The target is the IS66 Orf2-like protein, or possibly one domain of it: MLYDLLQTKHIYIVCGKTDLRKGIDGLASLIQQEYQLELYEDAVFLFCGNRQDRFKLLYWDGDGFLLCYKRIENGKLKWPRTKDEVRTLTNQQVRWLLEGLSIDQPRAILPGKKGVF

The starting binder is a nanobody, numbered sequentially along its chain: QVQLVESGGGLVQAGDSLRVSCAGSGFTFSDYNLGWFRQAPGKEREFVASINIYDRPIYADSVRGRFTISRDNAESMMYLQMNSLKPEDTAVYYCAAVDGRYPASRNPKRYDYWGQGTQVTVSS

Predicted structure:
Amino acid sequence: MLYDLLQTKHIYIVCGKTDLRKGIDGLASLIQQEYQLELYEDAVFLFCGNRQDRFKLLYWDGDGFLLCYKRIENGKLKWPRTKDEVRTLTNQQVRWLLEGLSIDQPRAILPGKKGVF
Amino acid sequence: QVQLVESGGGLVQAGDSLRVSCAGSGFTFSDYNLGWFRQAPGKEREFVASINIYDRPIYADSVRGRFTISRDNAESMMYLQMNSLKPEDTAVYYCAAVDGRYPASRNPKRYDYWGQGTQVTVSS
């Protein structure tokens, strides 16, 4: 289960559009060279291209890279599109992302604020 | 207003140990990724170590095995224990912080808040 893989990992989302034709070396180079981030141990990087129904996941497991490609068959992701930005995600933010919601869900002030008429 | 203040720098001999500290105020310390950077005269500021909000450290290759970064969120303190010091470790040491929504990058430009620095001098 994808959620089980992510629950004990540090999860990073690469905002904006990434060329999903890139393989392991291309995505690893992007993380290391452009963002100057560590690829090692317990870190998972999420990438999305032009089409928001799919994403790639890059993960270093201690002796190798795992590259996963998932297509969402009924829905679209709300991928943050800020250029040159990588964000850390909580497990809850990953759940929101995969449910088609924004990763930024500010604490809602309940109905009195939003529905006051 | 975020404030970071380093302390604990000084003059030591090669092979000695030294601990520098960074005190944070004006923010929830546990919500920030933290880093140590250093700058020798005539050189650009370089990454030394970082520690994220999950207490996971990352080190520059030049200090791995000799330096240990840690954080104490209850006291709003970050530390850098520097063992087996070498003359090339001579620099001004800066602490830095960025909101935990962003990674603890090796790139100093990714950090929003900085201390004034503490001088560490290692004589041969």
């Amino acid at each position: 289960m994808l959620y089980d893989l992510l629950q004990t990992k540090h999860i990073y989302i690469v905002c904006g559009k990434t060329d999903l034709r890139k393989g392991i070396d291309g995505l690893a180079s992007l993380i290391q060279q452009e963002y100057q981030l560590e690829l090692y141990e317990d870190a998972v990087f999420l990438f999305c291209g032009n089409r928001q129904d799919r994403f790639k996941l890059l993960y270093w497991d201690g002796d190798g890279f795992l590259l996963c490609y998932k297509r969402i068959e009924n829905g679209k992701l709300k991928w943050p599109r800020t250029k040159d930005e990588v964000r850390t995600l909580t497990n809850q933010q990953v759940r929101w992302l995969l449910e088609g919601l924004s990763i930024d869900q500010p604490r809602a002030i309940l109905p009195g604020k939003k529905g006051v008429f | 207003q975020v404030q970071l203040v380093e302390s604990g720098g000084g003059l030591v001999q090669a092979g000695d140990s030294l601990r520098v500290s960074c005190a944070g105020s004006g923010f929830t310390f546990s919500d920030y990724n933290l880093g140590w950077f250093r700058q020798a005269p005539g050189k650009e500021r370089e990454f030394v170590a970082s520690i994220n909000i999950y207490d996971r450290p990352i080190y520059a290759d030049s200090v791995r095995g000799r330096f240990t970064i840690s954080r104490d969120n209850a006291e709003s303190m970050m530390y850098l224990q520097m063992n087996s010091l070498k003359p090339e470790d001579t620099a001004v040491y800066y602490c830095a912080a960025v909101d935990g929504r962003y990674p603890a990058s090796r790139n100093p430009k990714r950090y929003d808040y900085w201390g004034q620095g503490t001088q560490v001098t290692v004589s041969s």

All structures and outcomes here are computed predictions, and none has been tested in the laboratory.

## Step 1: Position 101

What comes of swapping R to Y at position 101, in the binder's CDR3 loop? The design ranks lower. Neither version settles convincingly on the target, so contacts offer no explanation, and the start remains the current lead.

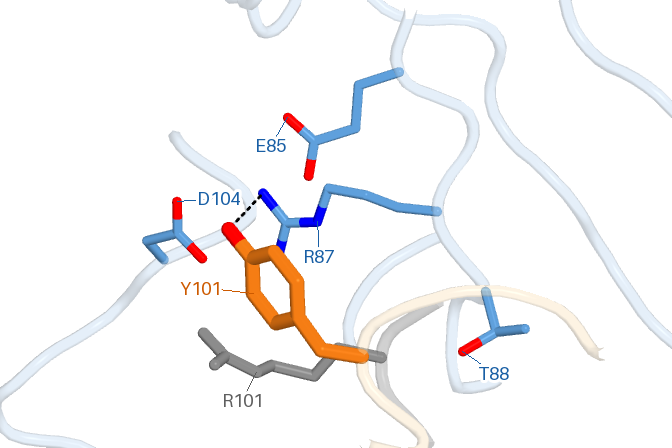
R to Y at position 101 near target E85, R87 and T88, with the old side chain gray, the new one orange and target residues blue. Each close-up shows one of several predicted models, with close polar atoms joined by dashes; a bond that most other predictions lack is treated as absent in the text.

## Step 2: Two loops

Suppose we combine I to F at position 58 in CDR2 with R to L at 101, Y to A at 102 and S to R at 105? This ranks lower. The placement stays uncertain, and no single swap can be blamed.

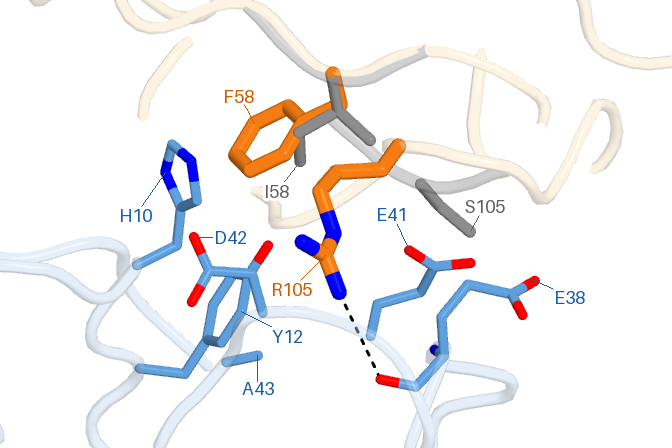
S to R at 105 and I to F at 58 near target Y12, E38 and E41, with the old binder overlaid on the new pose.

## Step 3: Position 54

What about Y to D at position 54, in CDR2? It ranks higher and becomes the current lead. A credible pose emerges, with D54 resting against target H10 and hydrogen-bonding to it. A short carboxylate plausibly suits that histidine better than a bulky ring.

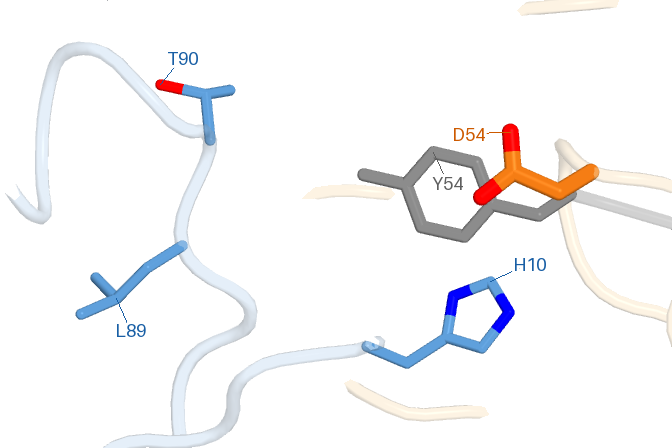
Y to D at position 54, with target H10, L89 and T90.

## Step 4: Position 52

How does N to E at position 52 fare? It ranks higher, and we keep it. N52 only grazed target H10, whereas E52 hydrogen-bonds to target Y12, probably helped by its longer reach. Binder P103 also gains contact with target R87, while binder R110 loses its salt bridge to target D84.

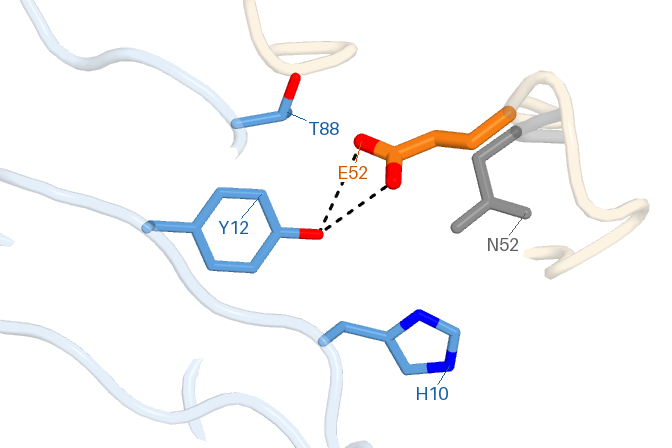
N to E at position 52, with target H10, Y12 and T88.

## Step 5: Position 31

And D to N at position 31, in CDR1? The rank is about level, so the current lead stays. Neither residue holds a target contact, though binder R110 now leans on target Y35.

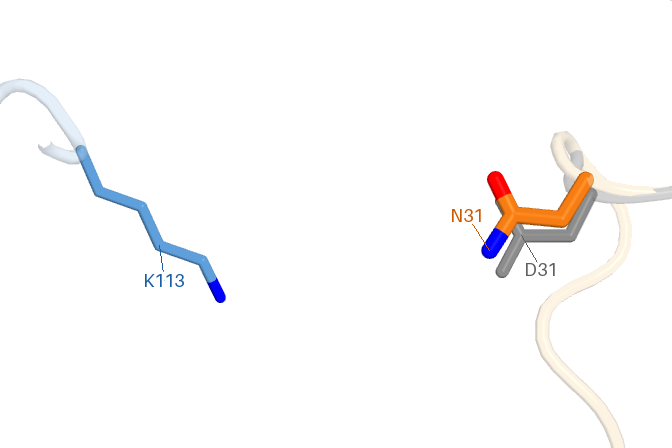
D to N at position 31, with target K113.

## Step 6: Position 107

Where does N to R at position 107 leave us? Lower in rank. Both residues lie against target Q36, but binder S105 loses its hydrogen bond to that residue's backbone, and binder I58 leaves target E41. The long arginine may unsettle the loop, despite new bonds from binder R101 and R110 to target R87 and D84.

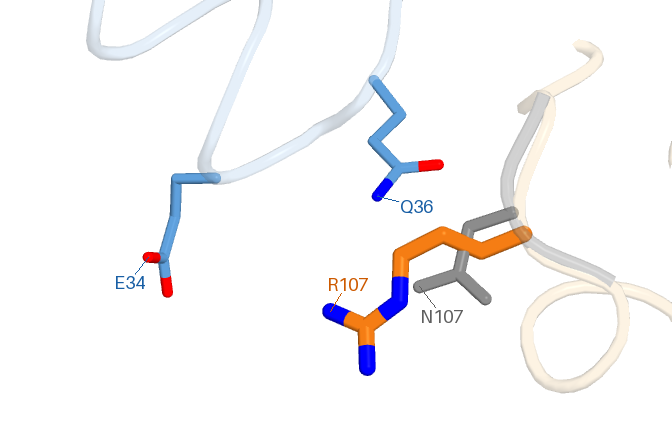
N to R at position 107, with target E34 and Q36.

## Step 7: Position 30

What happens with S to N at position 30? The rank hardly moves, and we drop the swap. This CDR1 position makes no lasting target contact in either form.

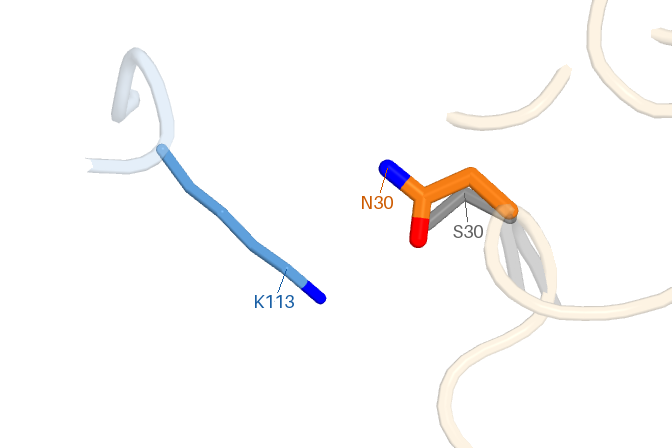
S to N at position 30, with target K113.

## Step 8: CDR2 and CDR3

Now what of I to Y at position 58, G to T at 100, R to H at 101 and N to S at 107? Together they rank lower. Y58 keeps target E38 but loses E41, and H101 retains only part of the arginine's backbone bonding to target T88. Binder R56 shifts from target E41 toward H10 and Y40. We cannot tell which swap is responsible.

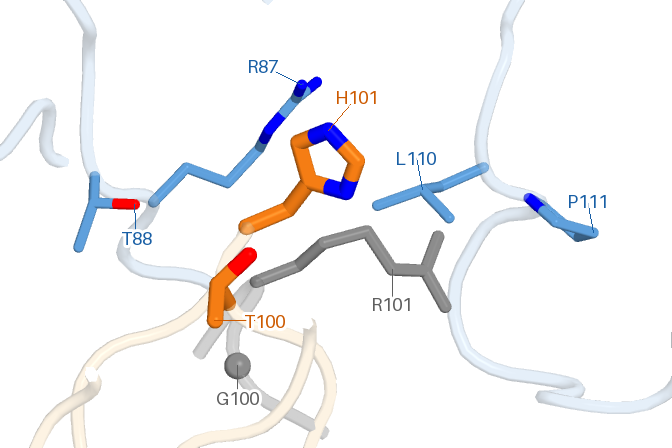
R to H at 101 and G to T at 100, with target R87 and T88.

## Step 9: Position 100

How about G to Y at position 100? The result ranks lower. The backbone hydrogen bond to target T88 survives, and binder R110 regains target D84, so the contacts leave the drop unexplained.

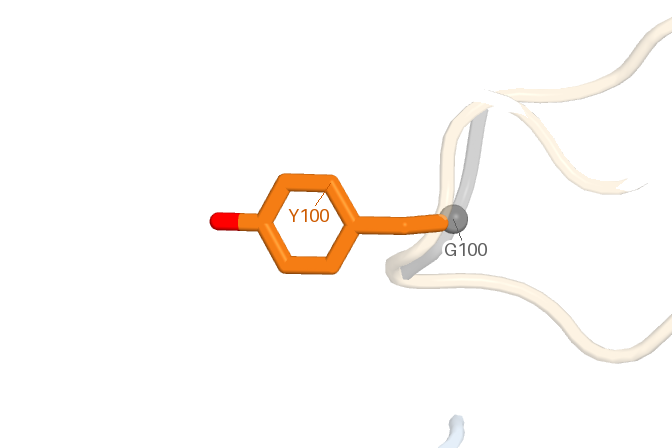
G to Y at position 100, with no target residue close enough to draw.

## Step 10: Position 100 again

What does G to K at position 100 do? It ranks about even, and glycine stays. The backbone bond to target T88 fades to a glancing touch. Like tyrosine, lysine finds no new partner.

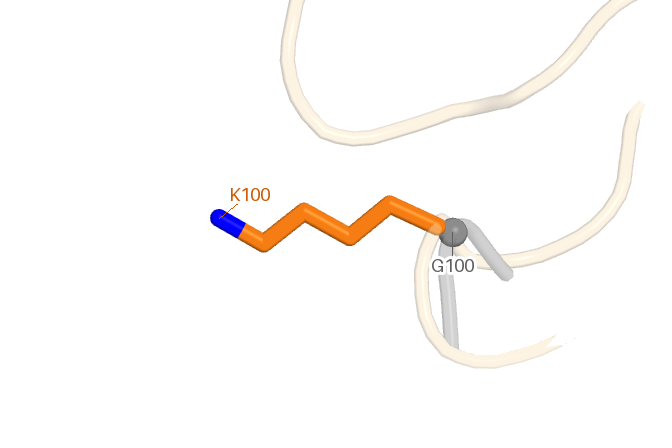
G to K at position 100, with no target residue near enough to show.

## Step 11: Position 103

What follows from P to V at position 103? The design ranks far lower. P103 nestles among target Y12, L37, V86, R87 and T88, but with valine the binder has no reliable placement. Being nonpolar is apparently not enough here.

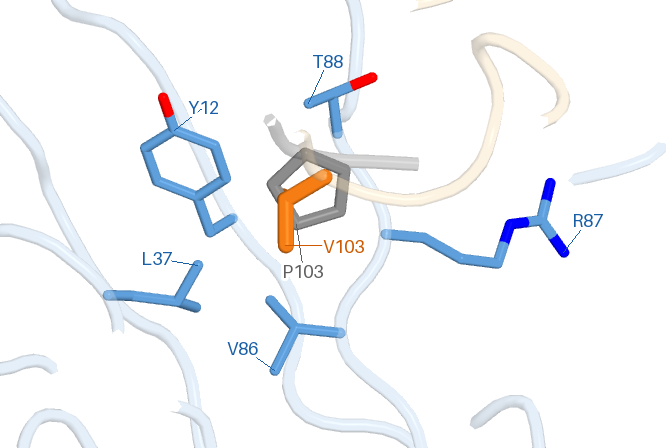
P to V at position 103, with target Y12, L37, V86, R87 and T88.

## Step 12: Position 57

And P to K at position 57, in CDR2? This ranks higher and is carried forward. Neither residue engages the target, but neighboring binder R56 gains a hydrogen bond to the backbone of target E38. Removing proline may free the loop to position that arginine.

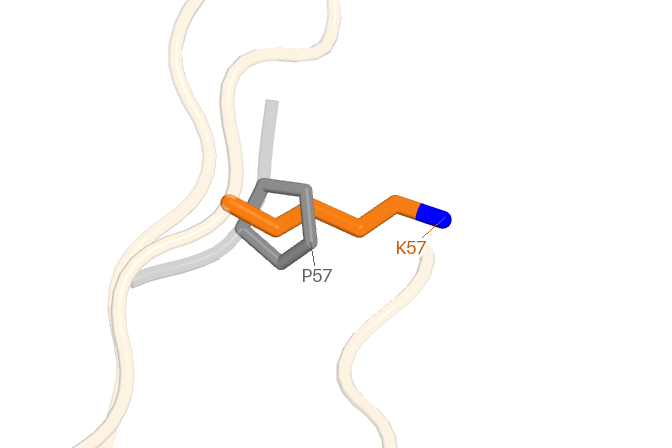
P to K at position 57, with no target residue close enough to draw.

## Step 13: Polar positions

What if we make E to D at position 52, R to N at 56, S to Y at 105 and R to T at 106? The rank falls far lower, and the pose becomes uncertain. In the current lead, E52 and R56 hydrogen-bond to target Y12, S105 bonds to the backbone of target Y35 and Q36, and R106 forms a salt bridge with target E38. Shorter or bulkier replacements may miss these partners, though their effects cannot be separated.

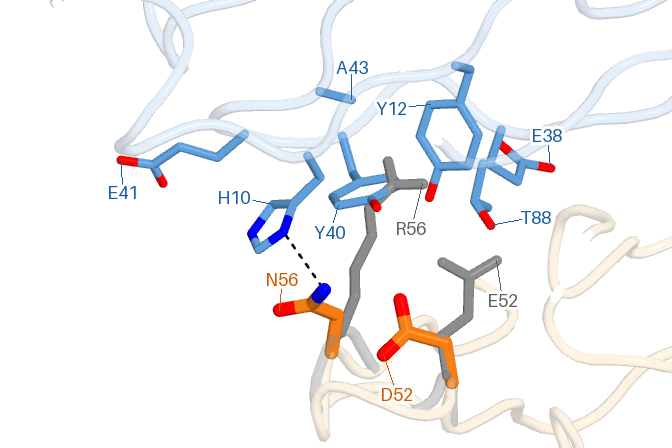
R to N at 56 and E to D at 52, with target H10, Y12, E38 and E41.

## Step 14: Position 103 again

How does P to A at position 103 compare? It ranks lower. Alanine keeps target Y12, L37 and V86, adding a backbone bond to V86, but loses R87 and T88. Taken with valine, this suggests that proline's ring supplies both a close fit and a useful backbone bend.

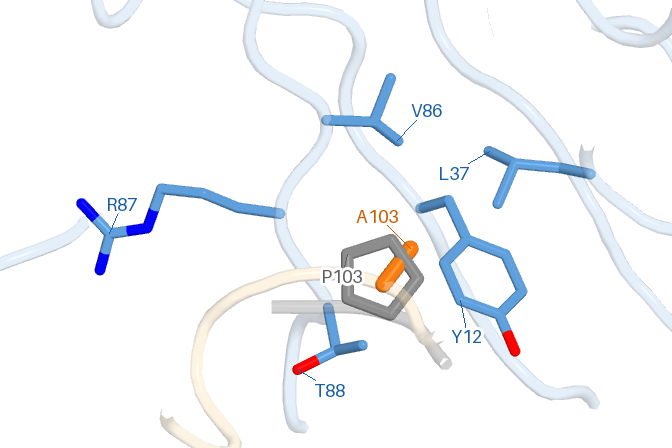
P to A at position 103, with target Y12, L37, V86, R87 and T88.

## Step 15: Position 99

What about D to P at position 99? The rank is essentially unchanged, so the current lead stands. Neither residue has a steady target partner. Elsewhere, binder R110 gains its bridge to target D84, while binder N107 loses a hydrogen bond to target Q36.

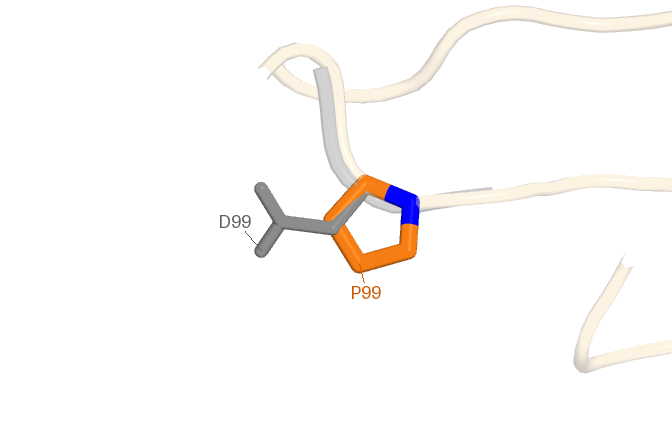
D to P at position 99, with no target residue near enough to show.

## Step 16: Position 56 and CDR3

Suppose we try R to V at position 56, R to L at 101, P to L at 103 and S to Y at 105? The combination ranks far lower, with no dependable pose. Valine cannot reproduce R56's side-chain hydrogen bonds, and the proline is gone too. Either could matter, but no swap is isolated.

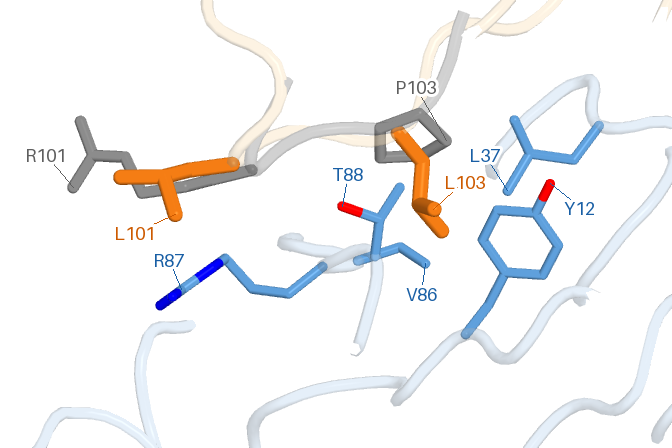
P to L at 103 and R to L at 101, overlaid on the earlier pose near target Y12, V86, R87 and T88.

## Step 17: CDR1 and CDR3

What comes of N to V at position 33, R to Q at 101, S to D at 105 and R to H at 106? They rank far lower, and the binder's placement turns doubtful. N33 merely brushed target T88, whereas R101 bonded to it and S105 and R106 held target Q36. The CDR3 swaps therefore seem the likelier cause.

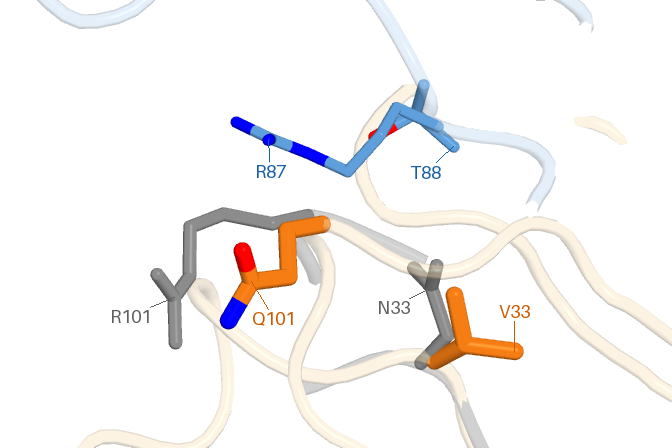
R to Q at 101 and N to V at 33, overlaid on the earlier pose near target R87 and T88.

## Step 18: Position 57 and CDR3

And K to R at position 57, D to P at 99, Y to F at 102 and A to T at 104? This set ranks higher and is kept. Positions 57 and 99 still lack steady contacts, F102 lies against target E85 and R87 as tyrosine did, and position 104 still skims target L37. Binder R106 gains bonds to the backbone of target Q32 and L37, although binder R101 now sits near the like-charged target R87. The loop may be better seated, but no single swap earns the credit.

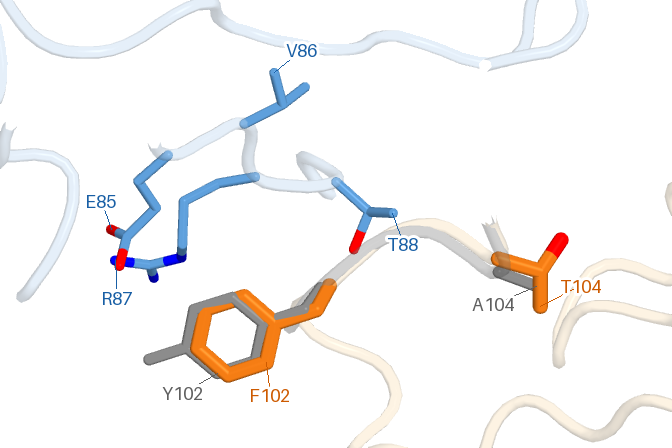
Y to F at 102 and A to T at 104, with target E85, V86, R87 and T88.

## What the predictions favor

The best design ranks far higher than the start, has a confidently predicted interface, and carries E52, D54, R57, P99, F102 and T104: QVQLVESGGGLVQAGDSLRVSCAGSGFTFSDYNLGWFRQAPGKEREFVASIEIDDRRIYADSVRGRFTISRDNAESMMYLQMNSLKPEDTAVYYCAAVPGRFPTSRNPKRYDYWGQGTQVTVSS

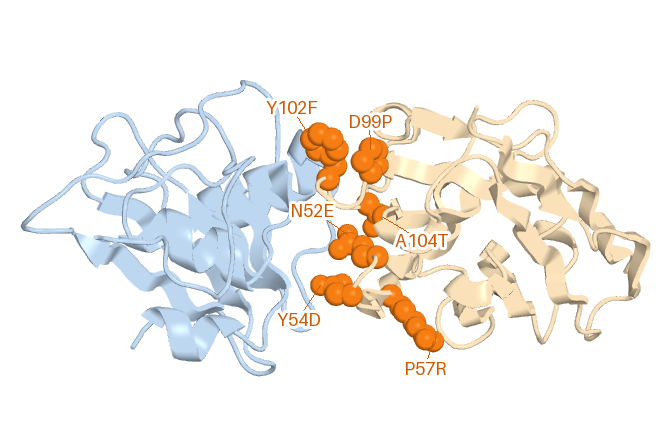
The final complex, with the target pale blue, the binder pale orange and side chains that differ from the start as orange spheres.

In CDR2, the predictions favor acidic side chains at 52 and 54, hydrogen-bonding to target Y12 and H10. They retain R56, which reaches target Y12 and the backbone around E38, and prefer a basic residue to proline at 57.

In CDR3, they favor proline at 103, seated among target Y12, L37 and V86 to T88. Binder G100 and R101 hold target T88 through backbone bonds, and an aromatic ring at 102 covers target E85 and R87. Polar S105, R106 and N107 grip the target around Q36. Binder R110's bridge to target D84 is present, but does not track with rank.

The predictions argue against valine or alanine at 103, tyrosine at 100, arginine at 107, and replacing several hydrogen-bonding residues at once.